# An antibody Fv against the cell division protein BolA

The binder covered a face of BolA from Cellvibrionales formed by a helical stretch, the loop leading into it and a neighbouring strand. Polar and hydrophobic side chains mingled across this surface. All structures and outcomes here came from a prediction model, and real binding may differ.

Target sequence: MESSVRLEINKLLEKQFPNCKIKVEGDNGHYGIDITGEIFSGLNSVKRQQSVYQVINDYIKNGTIHAVIIKACTPDEI

Starting antibody: VH: QVQLQESGPGLVQPSQSLSITCTVSGFSLSFSEVHWVRQSPGKGLEWLGVILGDGIEEYNAAFISRLSISKDNSKSQVFFKMNSLQTNDTAIYFCVRNSSVNPDIDYWGQGTLVTVSA VL: DVLMTQTPLSLPVSLGDQASISCRSSQTLLLANGNTYLEWYLQKPGQSPKLLIYKASNRVSGVPDRFSGSGSGTDFTLKISRVEAADLGVYYCFQDGGDTFTFGGGTKLEIK

Predicted structure:
């Protein structure tokens, strides 16, 4: 069940961020999302976090995600 | 229902520190950024900084040397501290919730007046 | 910092008039993701500012369609097609696409 949620989150992120390297870790409502891609170039920290929250919002609203840590970077920032 | 309420000292003397607490309800600080904005007759509205859901802080460069923002998610409180106040820091200070998910839920506190006077 | 210049500073109108408020930024507000991060706020007397328009032209839910935002790049306009008493107050443009977020100086919409 928890591995299914992590896979669902990863799938949603891949659809919305198709040219990014995506890693989703965690379980039991506590997840870490690591996304790397050029789509973040020129975006400030607020806009980067907003773009990820927008994708996973349904899971936040229904309580499936209790906490999330987001790392959204360009390849040059790695 | 989303609410934000600022609680501050009202009057501060020059060179002293300002501490304001923003108490929130109706949303989780774990998933929402909270901004600080002030309004003064001389400068109008000024953005001061933000604390993100995961605790990342960003500051207006003009204030970064004397401003810190922190929070306690479990208490639903955001803390604003600014050092070395001068008379031109007299303003109404607001905490502001902006939703990246639904911009229709942009909420401002009522604001708290801080007067810096000798 | 991105400078935001609003004109006019004061805009006297009669009820029912069209009002037009200009905001100019010192650099483009269009980001690489295709969005233009320009917002319009209304602050009525004794109240906190309220968001009307986001991403240059999108009305917040509940905002009447007589409000319209337009512009791109560095030049932006808010239009009110038929001013009502409830529209009076101070209008601010705001950018949140840069590293520091900045407001315009404000435009007071008031009765002649």
């Amino acid at each position: 069940m928890e591995s299914s949620v992590r896979l669902e989150i990863n799938k949603l992120l891949e659809k919305q961020f198709p040219n990014c390297k995506i890693k989703v870790e965690g379980d039991n409502g506590h997840y870490g999302i690591d996304i790397t891609g050029e789509i973040f170039s020129g975006l400030n920290s607020v806009k980067r976090q907003q773009s990820v929250y927008q994708v996973i919002n349904d899971y936040i609203k229904n309580g499936t995600i209790h906490a999330v840590i987001i790392k959204a970077c360009t390849p040059d920032e790695i | 229902q989303v609410q934000l309420q600022e609680s501050g000292p009202g009057l501060v003397q020059p060179s002293q520190s300002l501490s304001i607490t923003c108490t929130v309800s109706g949303f989780s600080l774990s998933f929402s950024e909270v901004h600080w904005v002030r309004q003064s007759p001389g400068k109008g509205l000024e953005w001061l900084g933000v604390i993100l859901g995961d605790g990342i802080e960003e500051y207006n460069a003009a204030f970064i040397s004397r401003l810190s923002i922190s929070k306690d998610n479990s208490k639903s409180q955001v803390f604003f501290k600014m050092n070395s106040l001068q008379t031109n820091d007299t303003a109404i200070y607001f905490c502001v919730r902006n939703s990246s998910v639904n911009p229709d839920i942009d909420y401002w506190g009522q604001g708290t007046l801080v007067t810096v006077s000798a | 910092d991105v400078l935001m210049t609003q004109t006019p500073l004061s805009l006297p109108v009669s009820l029912g008039d069209q009002a037009s408020i200009s905001c100019r930024s010192s650099q483009t507000l269009l980001l690489a993701n295709g969005n233009t991060y320009l917002e319009w706020y209304l602050q009525k007397p004794g109240q906190s500012p309220k968001l009307l328009i986001y991403k240059a032209s999108n009305r917040v839910s509940g905002v009447p369609d007589r409000f319209s935002g337009s512009g791109s790049g560095t030049d932006f306009t808010l239009k009110i097609s038929r001013v009502e008493a409830a529209d009076l107050g101070v209008y601010y443009c705001f950018q949140d696409g840069g590293d520091t977020f900045t407001f315009g100086g404000g435009t007071k919409l008031e009765i002649k």

Numbering runs sequentially along each chain. H: and L: mark the binder's heavy and light chains, and unprefixed residues belong to the target. Each round was compared with the working design, the best up to that point.

## The helix around Gln50 and Lys47

Round 1 made H:N98E in CDR-H3, where the asparagine only grazed Gln50. The variant came out ahead in the prediction and became the working design. H:Glu98 hydrogen-bonded to Gln50, probably because its longer side chain brought an acceptor within reach. H:Glu33 also packed against Gln50, while H:Gly53 lost its backbone bond to Gln49.

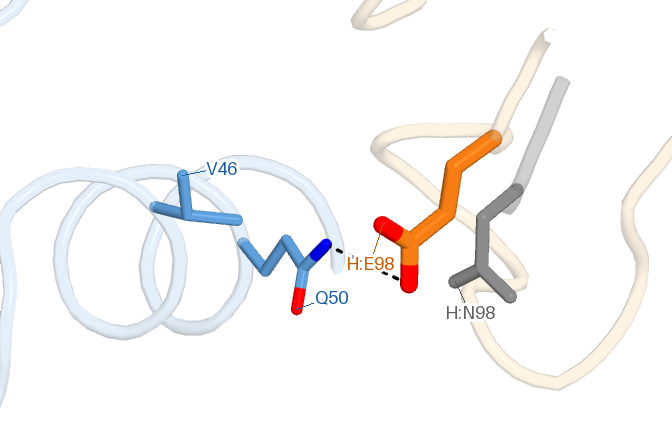
H:N98E near Val46 and Gln50, with the old side chain gray, the new one orange and target residues blue. Throughout, dashed lines are the polar contacts of just the one model drawn; the text goes by what most predictions agree on, which may be fewer bonds.

Round 2 combined H:S99T/L:D96N. H:Ser99 brushed Gln50, while L:Asp96 in CDR-L3 made backbone hydrogen bonds to Asn44 and Lys47 and a salt bridge with Lys47. The pair was predicted to bind far worse. Threonine remained marginal, and asparagine kept the backbone bonds without the salt bridge. Whether the lost charge or the newly branched side chain was responsible remained unresolved.

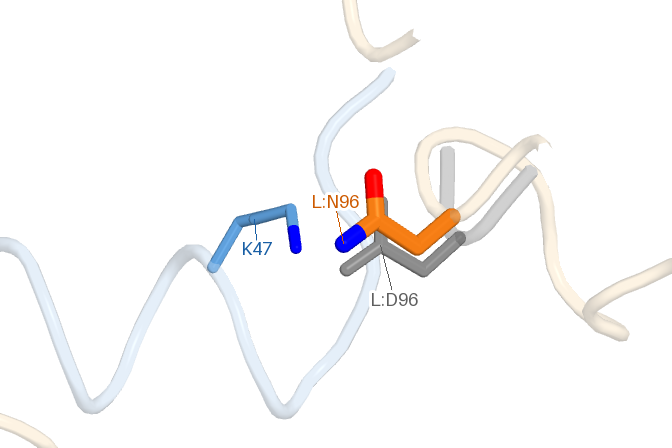
L:D96N beside Lys47.

## Tyr53 and the Leu43 loop

H:S100L, in round 3, replaced a CDR-H3 serine resting on Tyr53. Predicted binding was about unchanged, and serine stayed. Leucine also packed on the ring, but the H:Glu98 hydrogen bond and H:Glu33 packing at Gln50 disappeared, perhaps offsetting any hydrophobic gain.

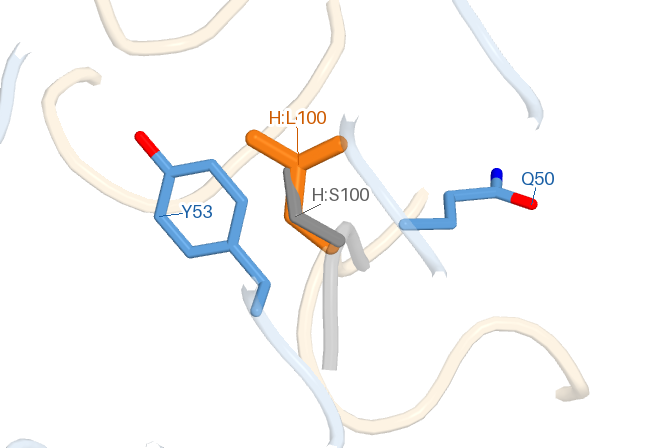
H:S100L with Gln50 and Tyr53.

Round 4 paired H:V101P/L:L31F. The valine lay against Tyr53 and Asn57, and the CDR-L1 leucine against Leu43. The variant came out level in the prediction and was not kept. Proline shifted to Gln54, while phenylalanine covered Gly42 as well as Leu43. H:Asp54 lost its bond to the Ile70 backbone, and the interface seemed rearranged more than enlarged.

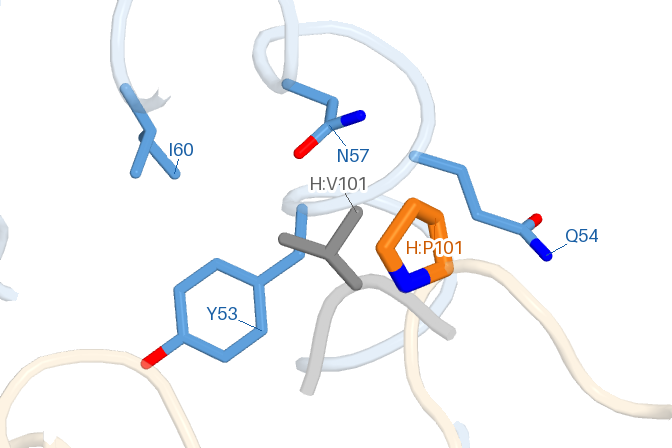
H:V101P with Tyr53, Gln54, Asn57 and Ile60.

Round 5 tested L:L31F alone, again replacing the leucine on Leu43. It was expected to bind about as well as the working design and was set aside. The ring reached Gly42 and H:Glu98 gained a salt bridge with Lys47, but losses elsewhere, including the Ile70 bond, may have cancelled these gains.

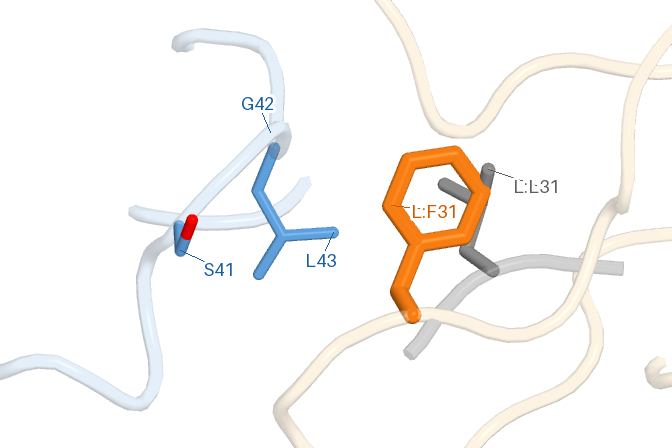
L:L31F beside Ser41, Gly42 and Leu43.

Round 6 introduced H:E33A/H:S100L/H:V101P. The CDR-H1 glutamate had hydrogen-bonded to and packed on Gln50, the serine had touched Tyr53, and the valine Tyr53 and Asn57. The combination was predicted to strengthen binding and was carried forward. Alanine made no steady contact, leucine and proline kept their predecessors' partners, and H:Glu98 formed a salt bridge with Lys47. Removing a nearby acid may have helped H:Glu98 settle while proline stiffened the loop, but no single mutation could be credited.

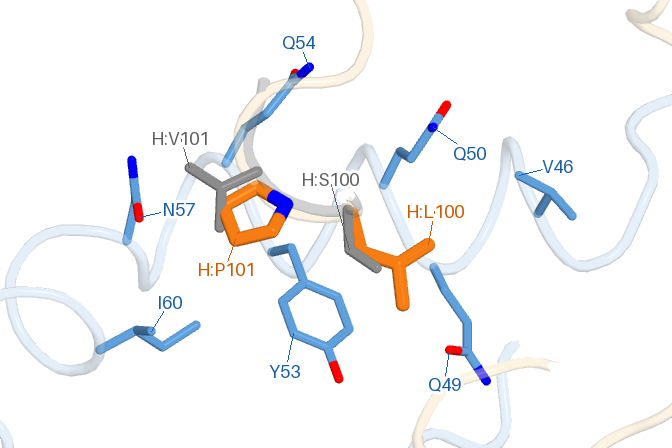
H:S100L/H:V101P near Gln50, Tyr53, Gln54 and Asn57.

## The Ile60 patch and the surroundings of Lys47

In round 7, H:F31Y/H:L100N/L:Y37P altered a CDR-H1 phenylalanine on Tyr53, Ile60, His66 and Ala67, the leucine on Tyr53, and a CDR-L1 tyrosine on Leu43 and Lys47. This design fell far behind in the prediction. H:Tyr31 lost His66 and Ala67, H:Asn100 touched Gln50 and Tyr53, and L:Pro37 scarcely reached Lys47. A hydroxyl may have suited the largely nonpolar patch poorly, and proline removed an aromatic surface, though their effects were not separated.

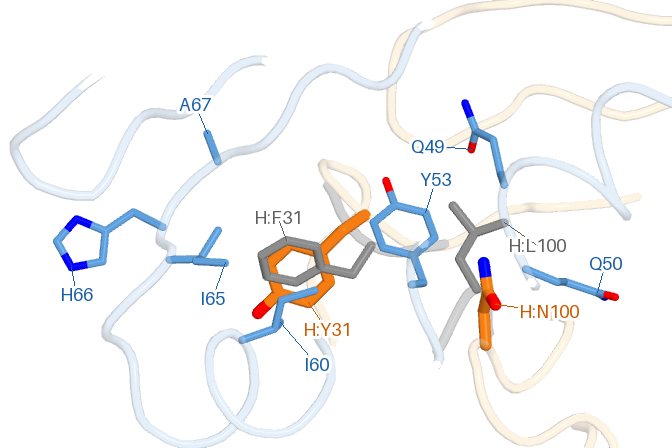
H:F31Y/H:L100N with Tyr53, Ile60, His66 and Ala67.

Round 8 applied L:D96Y to the aspartate that bonded through the backbone to Asn44 and paired with Lys47. The mutant was expected to be a much weaker binder. The model could not place it reliably, so its contacts were unknown. A bulky ring plausibly did not fit there.

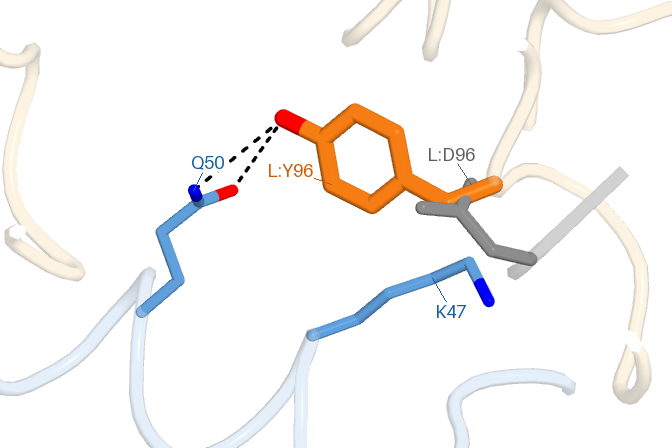
L:D96Y near Lys47 and Gln50.

Round 9 made H:P103S/L:Y37D, replacing a CDR-H3 proline packed on Gln50 and Gln54 and the tyrosine on Leu43 and Lys47. The pair was predicted to weaken binding. Serine barely reached Gln50. Aspartate formed a salt bridge with Lys47 but left Leu43, and H:Glu98 lost its own bridge. The lysine apparently just changed partners while packing was lost at both sites.

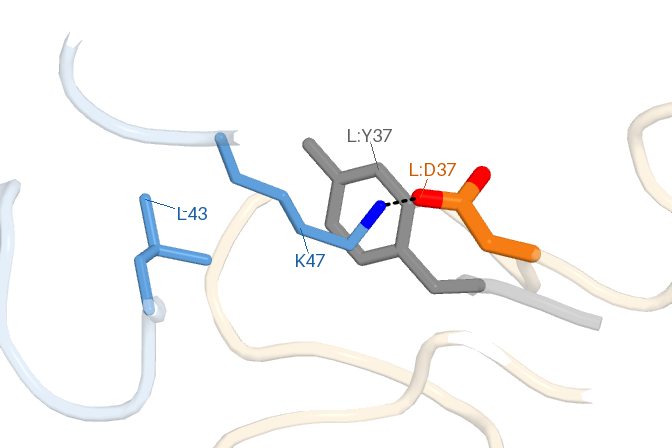
L:Y37D with Leu43 and Lys47.

## The helix near Asn57

H:P101L, in round 10, replaced the proline lying on Tyr53 and Asn57. The prediction showed little difference, so proline remained. Leucine kept both contacts and added Ile60 and a backbone hydrogen bond to Asn57, while H:Phe31 lost His66. The position seemed to tolerate different aliphatic shapes without rewarding extra contact.

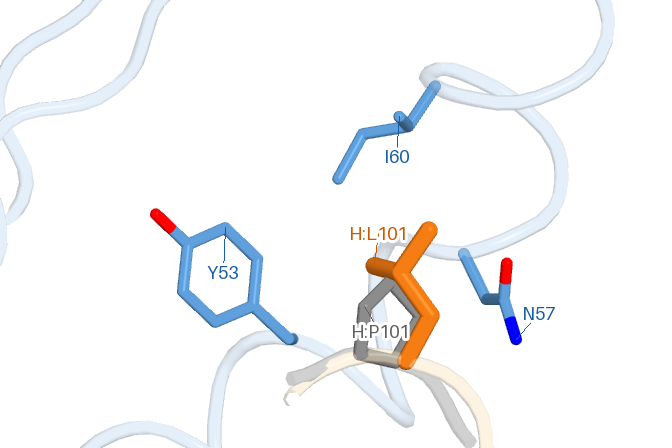
H:P101L with Tyr53, Asn57 and Ile60.

Round 11 combined H:L52F/H:P101N/L:Y37E. The CDR-H2 leucine had covered Ser45, Val46 and Gln49, the proline Tyr53 and Asn57, and the tyrosine Leu43 and Lys47. Predicted binding was far worse. Phenylalanine kept the same partners, and asparagine hydrogen-bonded to Asn57 but left Tyr53. Glutamate took over the Lys47 salt bridge from H:Glu98 and lost Leu43. The new polar bonds probably did not repay the lost packing, although crowding by phenylalanine could not be excluded.

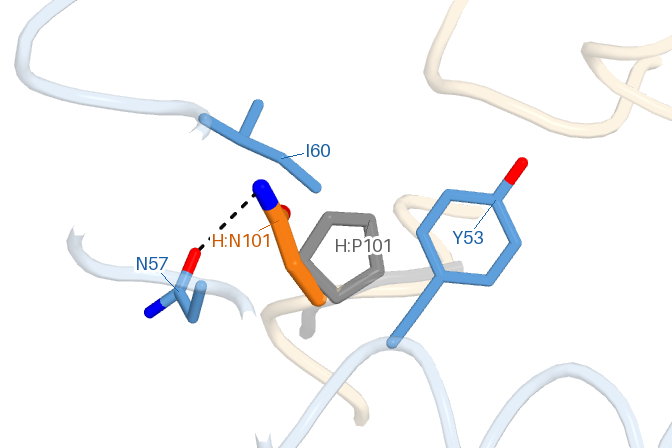
H:P101N with Tyr53, Asn57 and Ile60.

## The Asn44 loop and the periphery

Round 12 made H:I56L/L:G98Y. The CDR-H2 isoleucine skimmed Ser45, Gln49 and Ile70, and the CDR-L3 glycine made a backbone hydrogen bond to Asn44. The result was expected to be a stronger binder and became the working design. Leucine stayed peripheral, tyrosine retained the backbone bond, and H:Phe31 gained Ile65, while the H:Glu98 salt bridge and some other contacts disappeared. These changes did not explain the improvement.

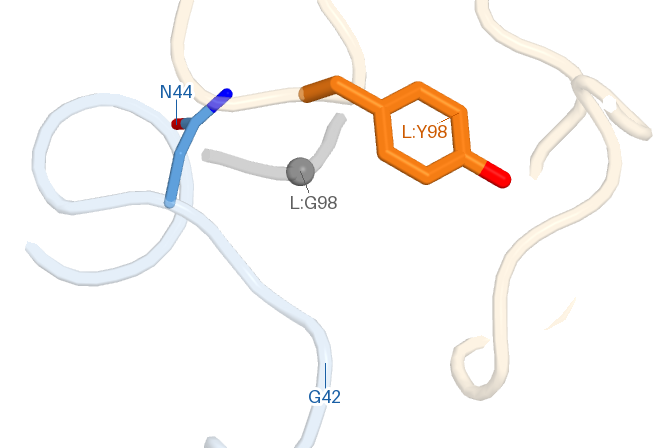
L:G98Y beside Gly42 and Asn44.

Round 13 introduced H:S30T/L:D96A/L:T100N. The CDR-H1 serine grazed Tyr53 and His66, the aspartate engaged Asn44 and Lys47, and the CDR-L3 threonine had no steady partner. The variant drew level in the prediction and was not adopted. H:Thr30 packed on Ala67, L:Asn100 stayed uninvolved, and L:Ala96 kept the Asn44 bond without the salt bridge. H:Glu98 paired with Lys47 instead, suggesting that the aspartate's charge was dispensable in this setting.

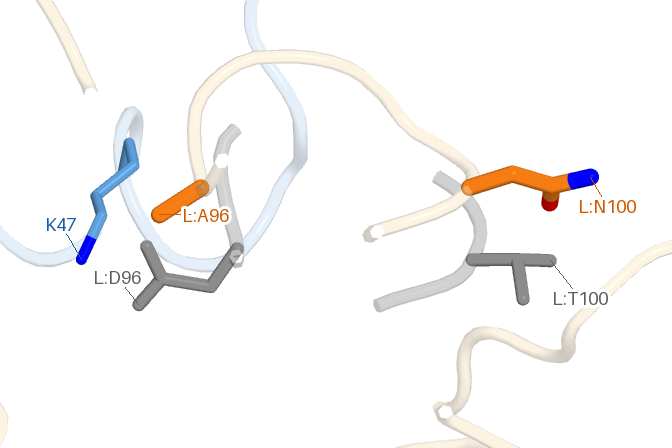
L:D96A/L:T100N with Lys47.

Round 14 tested L:V60A at a CDR-L2 position with no steady target contact. Predicted binding hardly moved, and valine was retained. Alanine made no contact either, as might be expected away from the interface.

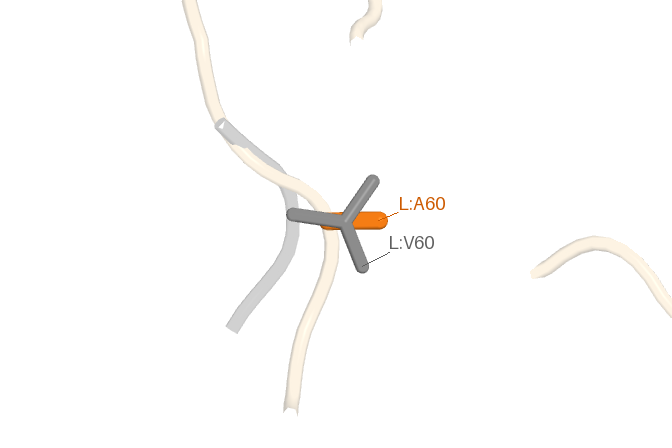
L:V60A, with no target residue close enough to be drawn.

## CDR-H3 along the helix

Round 15 applied H:L100Y/H:P101Y to the leucine on Tyr53 and the proline on Tyr53 and Asn57. It came out behind in the prediction. H:Tyr100 touched Gln49 and Tyr53, and H:Tyr101 touched Asn57 and Lys61, but H:Phe31 lost Ile65, His66 and Ala67. The larger rings may have pushed it off that patch.

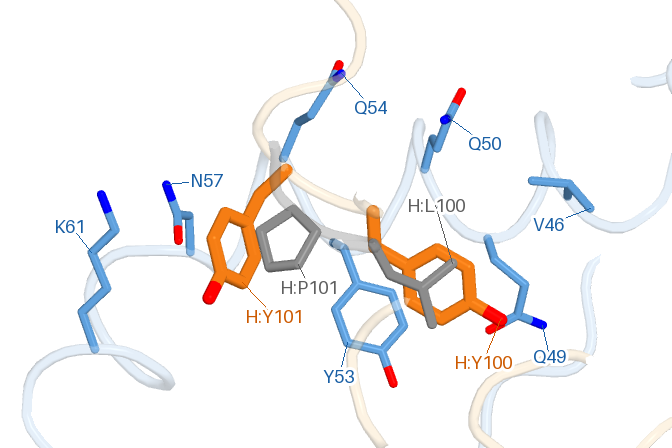
H:L100Y/H:P101Y near Gln49, Tyr53, Asn57 and Lys61.

## The complex as a whole

The best design came from round 12 and carried H:E33A/H:I56L/H:N98E/H:S100L/H:V101P/L:G98Y. It was predicted to bind far better than the starting antibody, with a confidently modelled interface.

Final design: VH: QVQLQESGPGLVQPSQSLSITCTVSGFSLSFSAVHWVRQSPGKGLEWLGVILGDGLEEYNAAFISRLSISKDNSKSQVFFKMNSLQTNDTAIYFCVRESLPNPDIDYWGQGTLVTVSA VL: DVLMTQTPLSLPVSLGDQASISCRSSQTLLLANGNTYLEWYLQKPGQSPKLLIYKASNRVSGVPDRFSGSGSGTDFTLKISRVEAADLGVYYCFQDGYDTFTFGGGTKLEIK

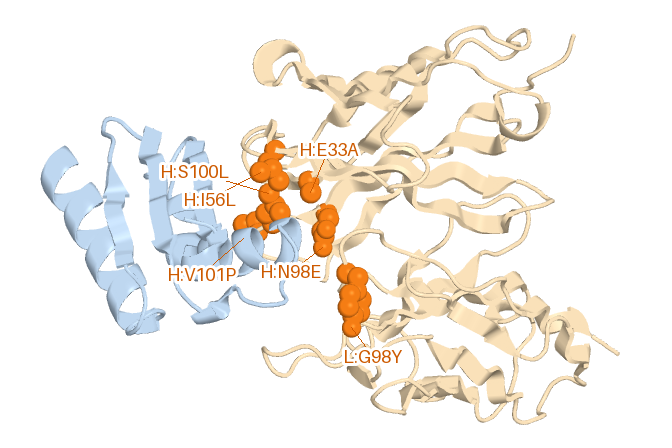
The final complex, with the target pale blue, the binder pale orange and side chains differing from the start as orange spheres.

The predictions favored glutamate at H:98, able to reach Gln50, and moderately sized nonpolar residues at H:100 and H:101 along Tyr53 and Asn57. H:Phe31 filled the patch around Ile60, Ile65, His66 and Ala67. H:Leu52 covered Val46 and Gln49, flanked by acidic hydrogen-bond partners, H:Asp54 for Gln49 and the Ile70 backbone, and H:Glu58 for Ser45. In the light chain, CDR-L3 held Asn44 through backbone bonds, while L:Tyr37 packed against Lys47 and L:Asp96 supplied a countercharge.

The predictions argued against a bulky ring at L:96, where aspartate or, in one combination, alanine was tolerated, and against paired tyrosines at H:100 and H:101. Every design replacing L:Tyr37 also fell behind, though always with other mutations present. Overall, the modelled surface favored preserved packing with a well-placed acid near Gln50 and Lys47, rather than extra charges bought at the cost of that packing.